Substitutions in a nanobody designed against pyridoxamine 5'-phosphate oxidase

The target was a protein annotated as pyridoxamine 5'-phosphate oxidase, from a Gammaproteobacteria bacterium, and the sequence used may represent only one domain. The binder was a nanobody of 116 residues, numbered here sequentially rather than by an antibody scheme. Nothing was measured: all structures and effects on binding were computed predictions.

Target sequence: MTALNQQEKETFLSELHVGVLSVPQDGRGPLTAPIWYCYAPGESLRIMIGRDSRKAGLLEVGTRVSLCAQNEEPPYSYVTAEGPVESVRPGTDEDILELATRYLGEEDGKAYAESMPTGASLTVTIRPETWLAVDYSRR

Starting design: QVQLVESGGGLVQPGGRLRLSCAASGFTRMILKMQWYRQSPGTERELVAAIAIMFDITDYGDSVKGRFTISRDNAKTTVYLEMNSLKPEDTATYYCSALAGRTNYWGRGTQVTVSS

The predicted pose of the binder on its target:
Amino acid sequence: MTALNQQEKETFLSELHVGVLSVPQDGRGPLTAPIWYCYAPGESLRIMIGRDSRKAGLLEVGTRVSLCAQNEEPPYSYVTAEGPVESVRPGTDEDILELATRYLGEEDGKAYAESMPTGASLTVTIRPETWLAVDYSRR
Amino acid sequence: QVQLVESGGGLVQPGGRLRLSCAASGFTRMILKMQWYRQSPGTERELVAAIAIMFDITDYGDSVKGRFTISRDNAKTTVYLEMNSLKPEDTATYYCSALAGRTNYWGRGTQVTVSS
């Protein structure tokens, strides 16, 4: 079994996966939830959340989070990227469209994105600093 | 089969409270958005509240902002409408709706009557 190098980790994370985000909470286990994300190698992770969501109350610039992406079918692999929230800003129509089309396809994603209310979302970026990857390819 | 089953409607006095529930079952595609609409006789169906599932973005009709709250129980694919400070103008049939794929599915509705 060969360990993934940095380029392979980044490539895996850039592929289409529903991520699992883990956000620390005081005095209890982390808030852990499936999430849509965008990522390109060498760049920051980007997610979108509702302005009034529970996640929005926990995410500030500097909060360290982890995002895990995985295969759902053997041979299993996963990649986790950990790092601080870099920015929290009002979500744009372009941000919503990009995520929706990535996960739902061009036509369904466009329709879903157009149905979203204006001013109700936040775009959060996360700088990946620490990586964990496991590839369980069989022998 | 796809089903949306509303419950919790009834007769209530002005200023009262109700909690509507909508249980979704039989969906083979991911539900993207859950919504409440209402309709009074002689009027068009109007949006009351909506929640986008993956983003948790909420939206409300102007006449109910601050009085109604939409929420969901992820474990059971159930959406709720908490209705506070009810007014006679809120009298209507309330319908649950779910967007899955490009199709909106509708429940049969539950009656809410606000009357002295």
């Amino acid at each position: 079994m060969t360990a993934l190098n940095q380029q392979e980790k980044e490539t895996f994370l850039s592929e289409l996966h529903v991520g699992v985000l883990s956000v620390p909470q005081d005095g209890r286990g982390p808030l852990t939830a499936p999430i849509w994300y965008c990522y390109a190698p060498g760049e920051s992770l980007r997610i979108m959340i509702g302005r009034d969501s529970r996640k929005a109350g926990l995410l500030e610039v500097g909060t360290r989070v982890s995002l895990c992406a995985q295969n759902e079918e053997p041979p299993y692999s996963y990649v986790t990227a950990e790092g601080p929230v870099e920015s929290v800003r009002p979500g744009t129509d372009e941000d919503i469209l990009e995520l929706a089309t990535r996960y739902l396809g061009e036509e369904d994603g466009k329709a879903y994105a157009e149905s979203m209310p204006t001013g109700a979302s936040l775009t959060v970026t996360i700088r990946p600093e620490t990586w964990l990857a496991v590839d369980y390819s069989r022998r | 089969q796809v089903q949306l089953v509303e419950s919790g409607g009834g007769l209530v006095q002005p200023g009262g409270r109700l909690r509507l529930s909508c249980a979704a079952s039989g969906f083979t595609r991911m539900i993207l958005k859950m919504q409440w609409y209402r309709q009074s006789p002689g009027t068009e169906r109007e949006l009351v509240a909506a929640i986008a599932i993956m983003f948790d973005i909420t939206d409300y009709g102007d006449s109910v902002k601050g009085r109604f709250t939409i929420s969901r129980d992820n474990a059971k694919t159930t959406v709720y409408l908490e209705m506070n400070s009810l007014k006679p103008e809120d009298t209507a049939t309330y319908y649950c709706s779910a967007l899955a794929g490009r199709t909106n599915y509708w429940g049969r509705g539950t009656q809410v009557t606000v009357s002295s």

The site on the target combined strands around Pro34 and Gly50, helical segments bearing Leu99, Leu104, Glu107, Asp108 and Tyr112, and loops bearing Trp36, Met116 and Pro117. The starting binder approached it with Leu32 and Lys33 of CDR1, several CDR2 residues between Ala52 and Asp59, and Arg102 of CDR3. Each round introduced substitutions into the best design so far, called the working design, and was judged against it.

1. For Leu32 to Met in CDR1 and Asp59 to Trp in CDR2, the model expected binding to hold about level. Met32 kept the leucine's contacts with target Leu104 and Tyr112 and also reached Trp36. Trp59 lay against target Pro117, as the aspartate had, and extended to Met116. Meanwhile, binder Asp56 lost its salt bridge to target Lys55, so gains and losses may have cancelled. The starting design remained the working design.

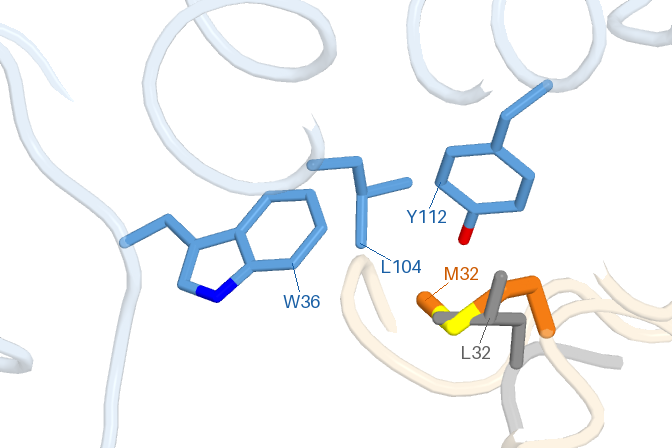
Leu32 to Met beside target Trp36, Leu104 and Tyr112, with the old side chain gray, the new one orange and target residues blue, as in all close-ups. Here and below, any dashes link polar atoms that lie close in one sampled model; the text follows the consensus of the predictions, so the two can differ.

2. The variant with Lys33 to Ser and Phe55 to Leu was predicted to bind less tightly than the working design. Ser33 retained a hydrogen bond to target Ser115, but not the lysine's bond to that residue's backbone. Phe55 had sat among target Trp36, Met48, Leu99 and Tyr112, with a main-chain hydrogen bond to Gly50. Leucine gained contact with target Met116 and a backbone bond to Tyr112, but gave up Met48, Leu99 and Gly50, suggesting that it filled this hydrophobic pocket less well. Neither substitution was kept.

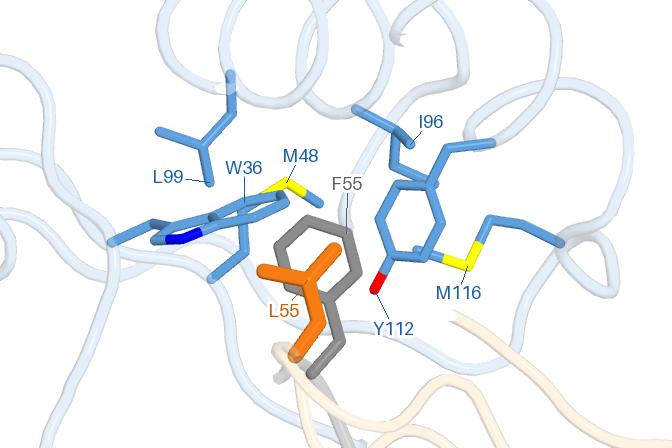
Phe55 to Leu among target Trp36, Met48, Leu99, Tyr112 and Met116.

3. Two changes were made to CDR2, Phe55 to Asp and Thr58 to Asp, and the predicted outcome was a steep decline in binding. The variant could not be placed reliably on the target, so its contacts were unknown. Thr58 had only grazed target Pro117 and Ala120, whereas Phe55 had occupied the pocket. The cost of burying a carboxylate among nonpolar side chains was therefore the likelier cause. The pair was discarded.

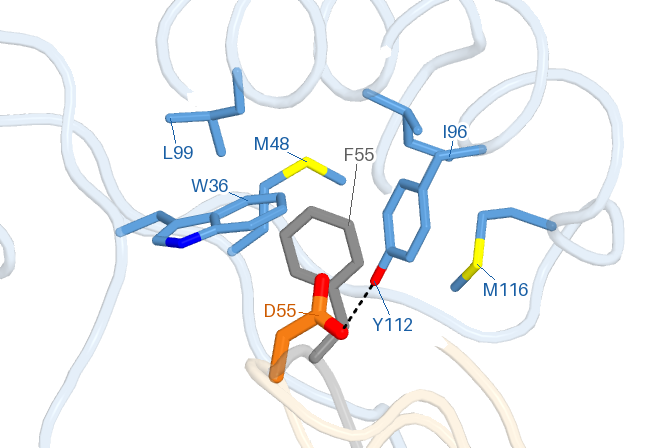
Phe55 to Asp with target Trp36, Met48, Leu99 and Tyr112.

4. With Leu32 to Tyr and Arg102 to Tyr, the model expected binding to fall sharply. Tyr32 still met target Leu104 and Tyr112, though without the backbone hydrogen bond to the latter. Arg102 had rested against target Glu107 and Asp108 and formed salt bridges with them, while Tyr102 scarcely reached either. Rigid rings may have fitted these positions poorly, but the effects could not be separated, and both were dropped.

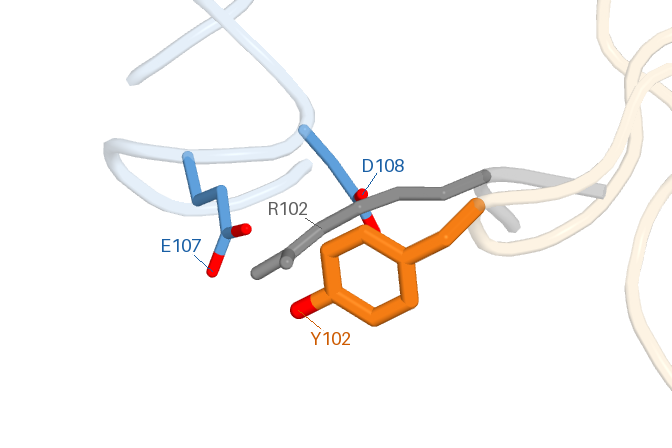
Arg102 to Tyr near target Glu107 and Asp108.

5. The variant carrying Lys33 to Leu, Asp56 to Tyr and Asp59 to Trp was predicted to bind more weakly than the working design. Leu33 traded hydrogen bonds to target Ser115 for contact with Ser115 and Met116. Tyr56 gave up the salt bridge to target Lys55 and only brushed Ser53, while Trp59 covered target Pro117 and Ala120 and hydrogen-bonded to the backbone of Thr118. The binder shifted as a whole, and its Phe55 lost hold of target Met48 and Gly50. That displacement may have outweighed the new contacts, and the variant was set aside.

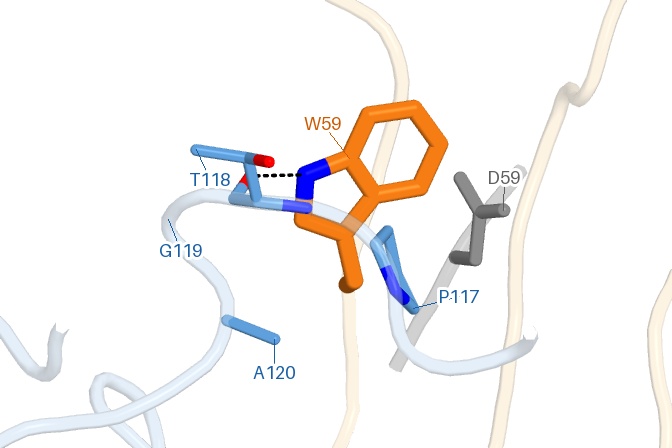
Asp59 to Trp beside target Pro117, Thr118 and Ala120.

6. Three changes were made to CDR2: Asp56 to Tyr, Thr58 to Tyr and Asp59 to Trp. The predicted outcome was an improvement in binding. In place of the salt bridge, Tyr56 now leaned on target Lys55, hydrogen-bonded to the backbone of Pro34 and paired its main chain with that of Gly50. Tyr58 rested on target Ser53, Trp59 covered Met116 and Pro117, and binder Phe55 additionally reached target Ile96. The rings appeared to broaden the interface without unseating Phe55. Since Tyr56 and Trp59 had also been present in round 5, their value evidently depended on context. This variant became the working design.

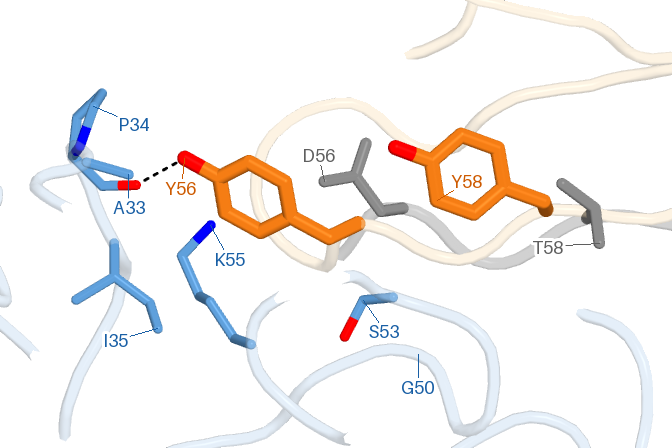
Asp56 to Tyr and Thr58 to Tyr with target Pro34, Gly50, Ser53 and Lys55.

7. For Phe55 to Thr, Tyr56 to Ala and Ile57 to Val, the model expected a large fall in binding. Thr55 touched target Trp36 and hydrogen-bonded to Tyr112, but left the rest of the pocket. Ala56 made no consistent contact, and Val57 stayed on target Gly50 while exchanging Ser121 for Met116. Shrinking these adjacent side chains probably hollowed out the centre of the interface. None was retained.

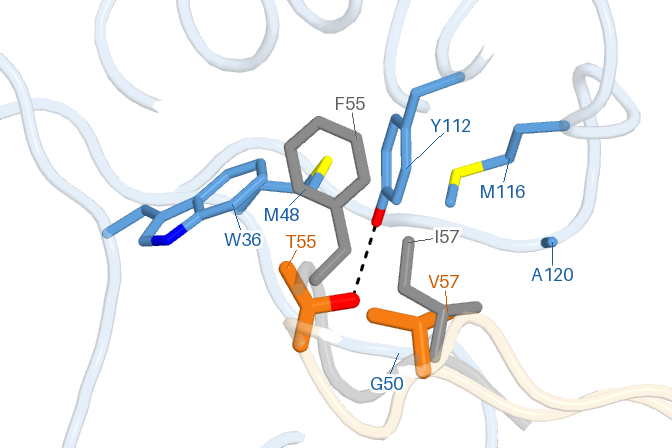
Phe55 to Thr and Ile57 to Val with target Trp36, Met48, Gly50, Tyr112 and Met116, the old binder laid onto the new pose.

8. The variant with Tyr56 to Phe and Arg102 to Ser was predicted to bind far less tightly than the working design. Phe56, lacking the hydroxyl, touched target Pro34 without hydrogen-bonding to it, and the links to Gly50 and Lys55 disappeared. Ser102 made only glancing contact with target Glu107, Asp108 and Ala111. The hydroxyl may have positioned the ring, and serine may have been too short to reach the helix, but their shares of the loss were unresolved. The working design stood.

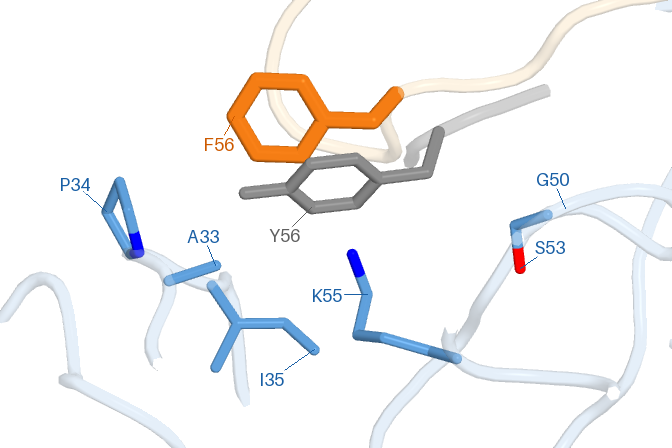
Tyr56 to Phe with target Pro34, Gly50 and Lys55.

9. The binder was changed by Tyr56 to Arg and Arg102 to Thr, and the predicted outcome was a severe decline in binding. No dependable arrangement of the complex emerged. Arginine at position 56 would have brought positive charge near target Lys55, and threonine at 102 would have had little reach towards target Glu107 and Asp108, but these were inferences from the earlier structure. The pair was not carried forward.

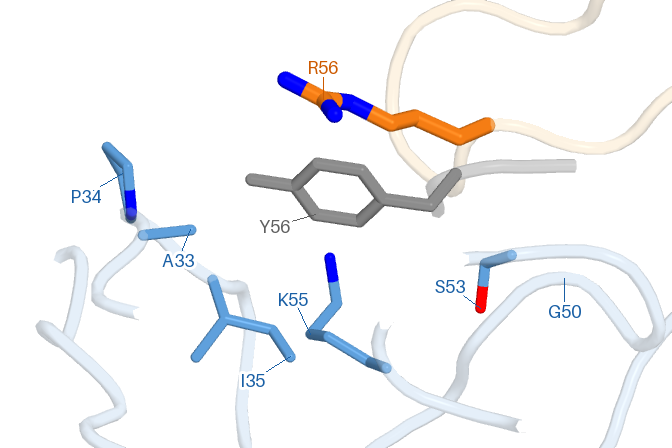
Tyr56 to Arg with target Pro34, Gly50, Ser53 and Lys55.

10. For Phe55 to Ile and Trp59 to Met, the model expected binding to drop substantially. Ile55 preserved contact with target Trp36, Met48 and Tyr112 and the main-chain bond to Gly50, but fell short of Ile96 and Leu99. Met59 kept target Pro117 and lost Met116. As in round 2, the result suggested that hydrophobicity at position 55 was insufficient without the ring's size, although the change at 59 may have contributed. Both were discarded.

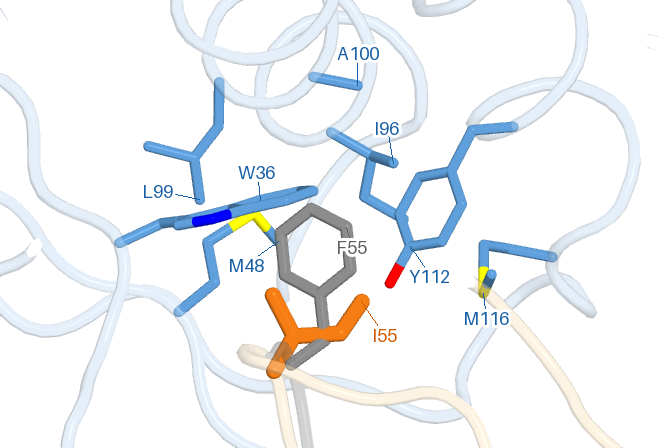
Phe55 to Ile among target Trp36, Met48, Ile96, Leu99 and Tyr112.

11. The variant with Tyr56 to Leu and Tyr58 to Asp was predicted to bind much more weakly than the working design. Leu56 lay against target Ala33, Ile35 and Lys55 and kept the main-chain bond to Gly50, but its side chain could not hydrogen-bond to Pro34. Asp58 hardly met target Ser53. Despite some new contacts nearby, binder Phe55 lost target Met48 and Gly50, so the substitutions may have disturbed the seating of the loop. Neither was adopted.

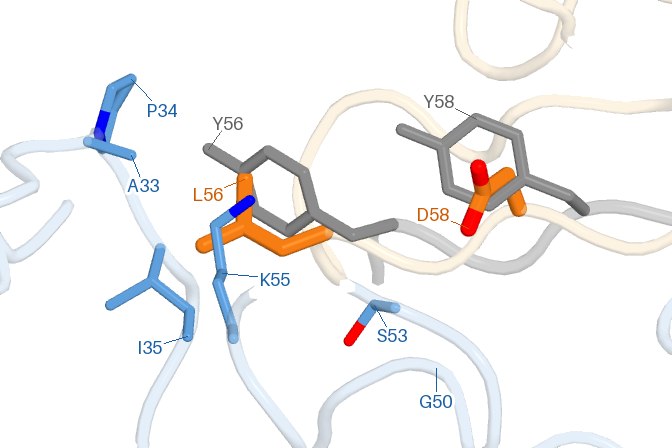
Tyr56 to Leu and Tyr58 to Asp with target Ala33, Pro34, Ile35, Ser53 and Lys55.

12. CDR2 was altered by Phe55 to Lys and Tyr58 to Val, and the predicted outcome was a large decline in binding. The position of the binder on the target became uncertain. Together with round 3, this suggested that the pocket tolerated neither sign of charge, though position 58 had changed in both cases and valine here removed the ring that had met target Ser53. The working design was unchanged.

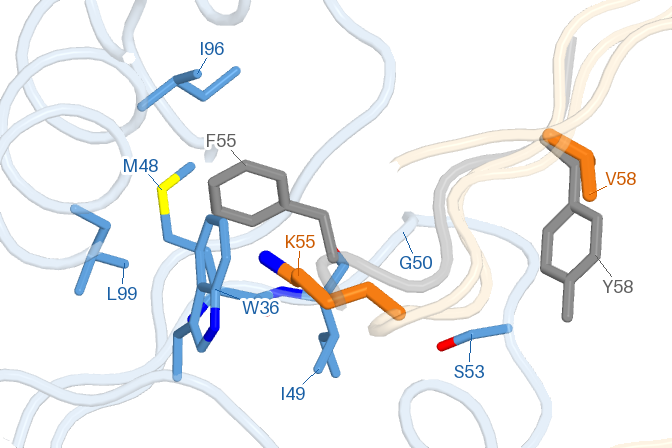
Phe55 to Lys and Tyr58 to Val with target Trp36, Met48, Ser53, Ile96 and Leu99, the variant laid onto the earlier design's pose.

13. With Lys33 to Thr and Tyr56 to Val, the model expected binding to fall steeply. Thr33, like the lysine, hydrogen-bonded to target Ser115. Val56, however, lost the tyrosine's hydrogen bonds and only skimmed target Gly50 and Ser53, while binder Met54 moved from target Pro34 and Ile35 towards Tyr112. The contacts thus pointed mainly to position 56, and the variant was dropped.

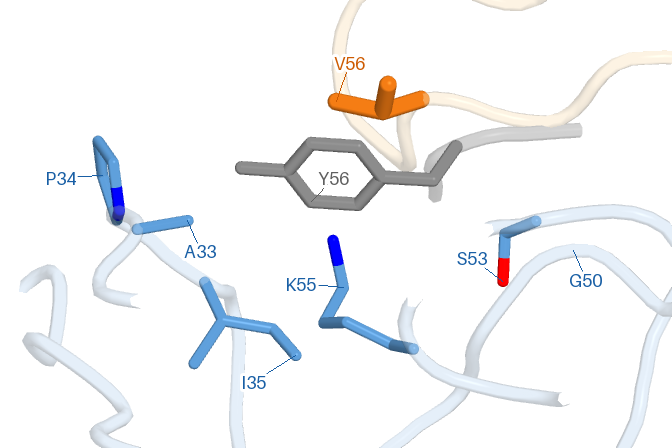
Tyr56 to Val with target Pro34, Ile35, Gly50 and Ser53.

14. The variant with Leu32 to Met and Lys33 to Leu, both in CDR1, was predicted to bind more tightly than the working design. Met32 again added target Trp36 to Leu104 and Tyr112, and Leu33 exchanged the hydrogen bond to target Ser115 for close contact with Tyr112 and Ser115. The backbone bond to target Tyr112 passed from binder position 32 to Ile53, and binder Ala52 also closed on that tyrosine. This nonpolar enclosure plausibly outweighed the loss of binder Tyr58's contact with target Ser53 and of Arg102's salt bridge to target Asp108. Each substitution had appeared without a gain in other company, in rounds 1 and 5, so neither could be credited alone. Both entered the working design.

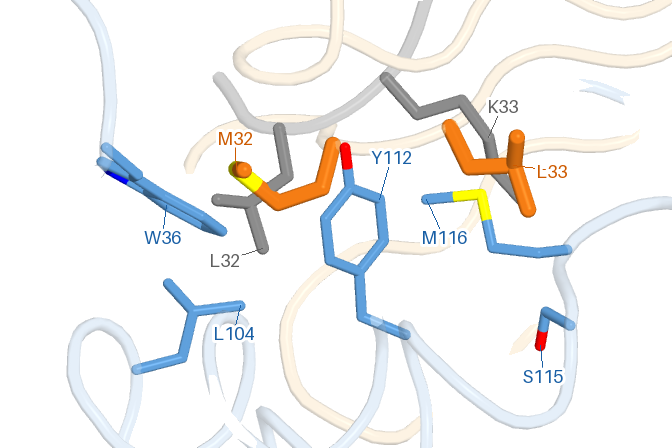
Leu32 to Met and Lys33 to Leu with target Trp36, Leu104, Tyr112 and Ser115.

15. The binder received Met30 to Gln in CDR1 and Arg102 to Met in CDR3, and the predicted outcome was an improvement in binding. Position 30 had no lasting contact before or after. Met102 lay along target Glu107 and Ala111, as the arginine had, but without the salt bridge to Glu107. Charge thus appeared dispensable here, and a long, flexible side chain may have mattered more, consistent with the variants carrying Tyr, Ser or Thr. The contacts did not explain the gain itself. Both substitutions were kept.

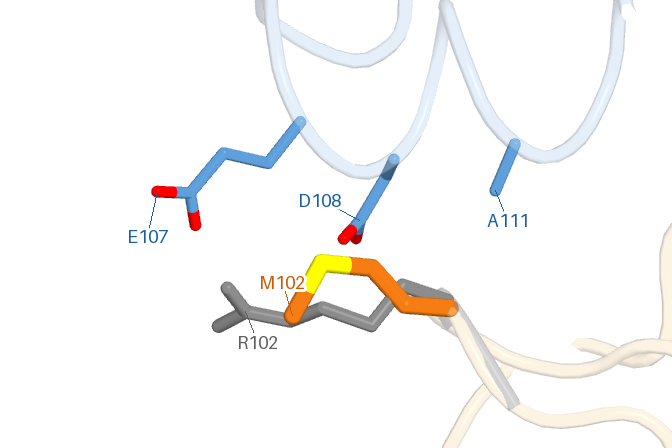
Arg102 to Met beside target Glu107, Asp108 and Ala111.

The design from round 15 was the best overall, with a confidently modelled interface and predicted binding far better than at the start. It carried the substitutions Gln30, Met32, Leu33, Tyr56, Tyr58, Trp59 and Met102.

Final design: QVQLVESGGGLVQPGGRLRLSCAASGFTRQIMLMQWYRQSPGTERELVAAIAIMFYIYWYGDSVKGRFTISRDNAKTTVYLEMNSLKPEDTATYYCSALAGMTNYWGRGTQVTVSS

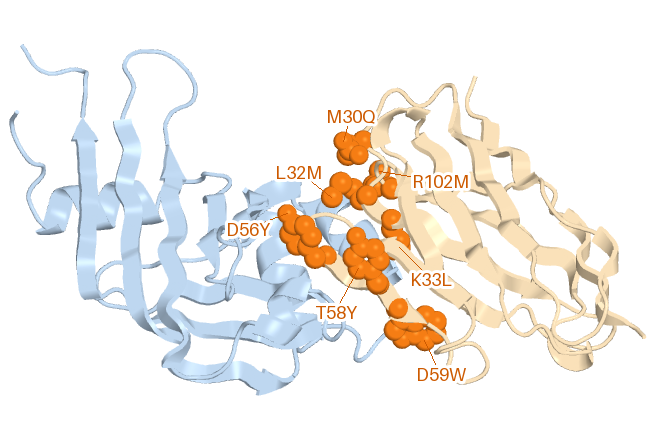
The whole final complex, with the target pale blue, the binder pale orange and side chains that differ from the start as orange spheres.

The predictions favored an interface centred on CDR2. Binder position 55 was best served by phenylalanine, filling the pocket of target Trp36, Met48, Ile96, Leu99, Tyr112 and Met116. Position 56 favored tyrosine, which combined a ring with a hydrogen bond to the backbone of target Pro34, and both positions paired their main chains with target Gly50. Binder Met54, Ile57 and Trp59 extended the hydrophobic surface, the last over target Pro117 and Ala120, whereas Tyr58 ended without a clear contact. Around target Tyr112, the predictions favored nonpolar side chains such as binder Met32 and Leu33. On the acidic helix, they favored a long, flexible residue at binder position 102, while binder Arg29 supplied a salt bridge to target Asp108. They argued against smaller or charged residues at binder position 55, replacements for Tyr56, and short side chains or tyrosine at 102, with the reservation that each had been tested only alongside other substitutions.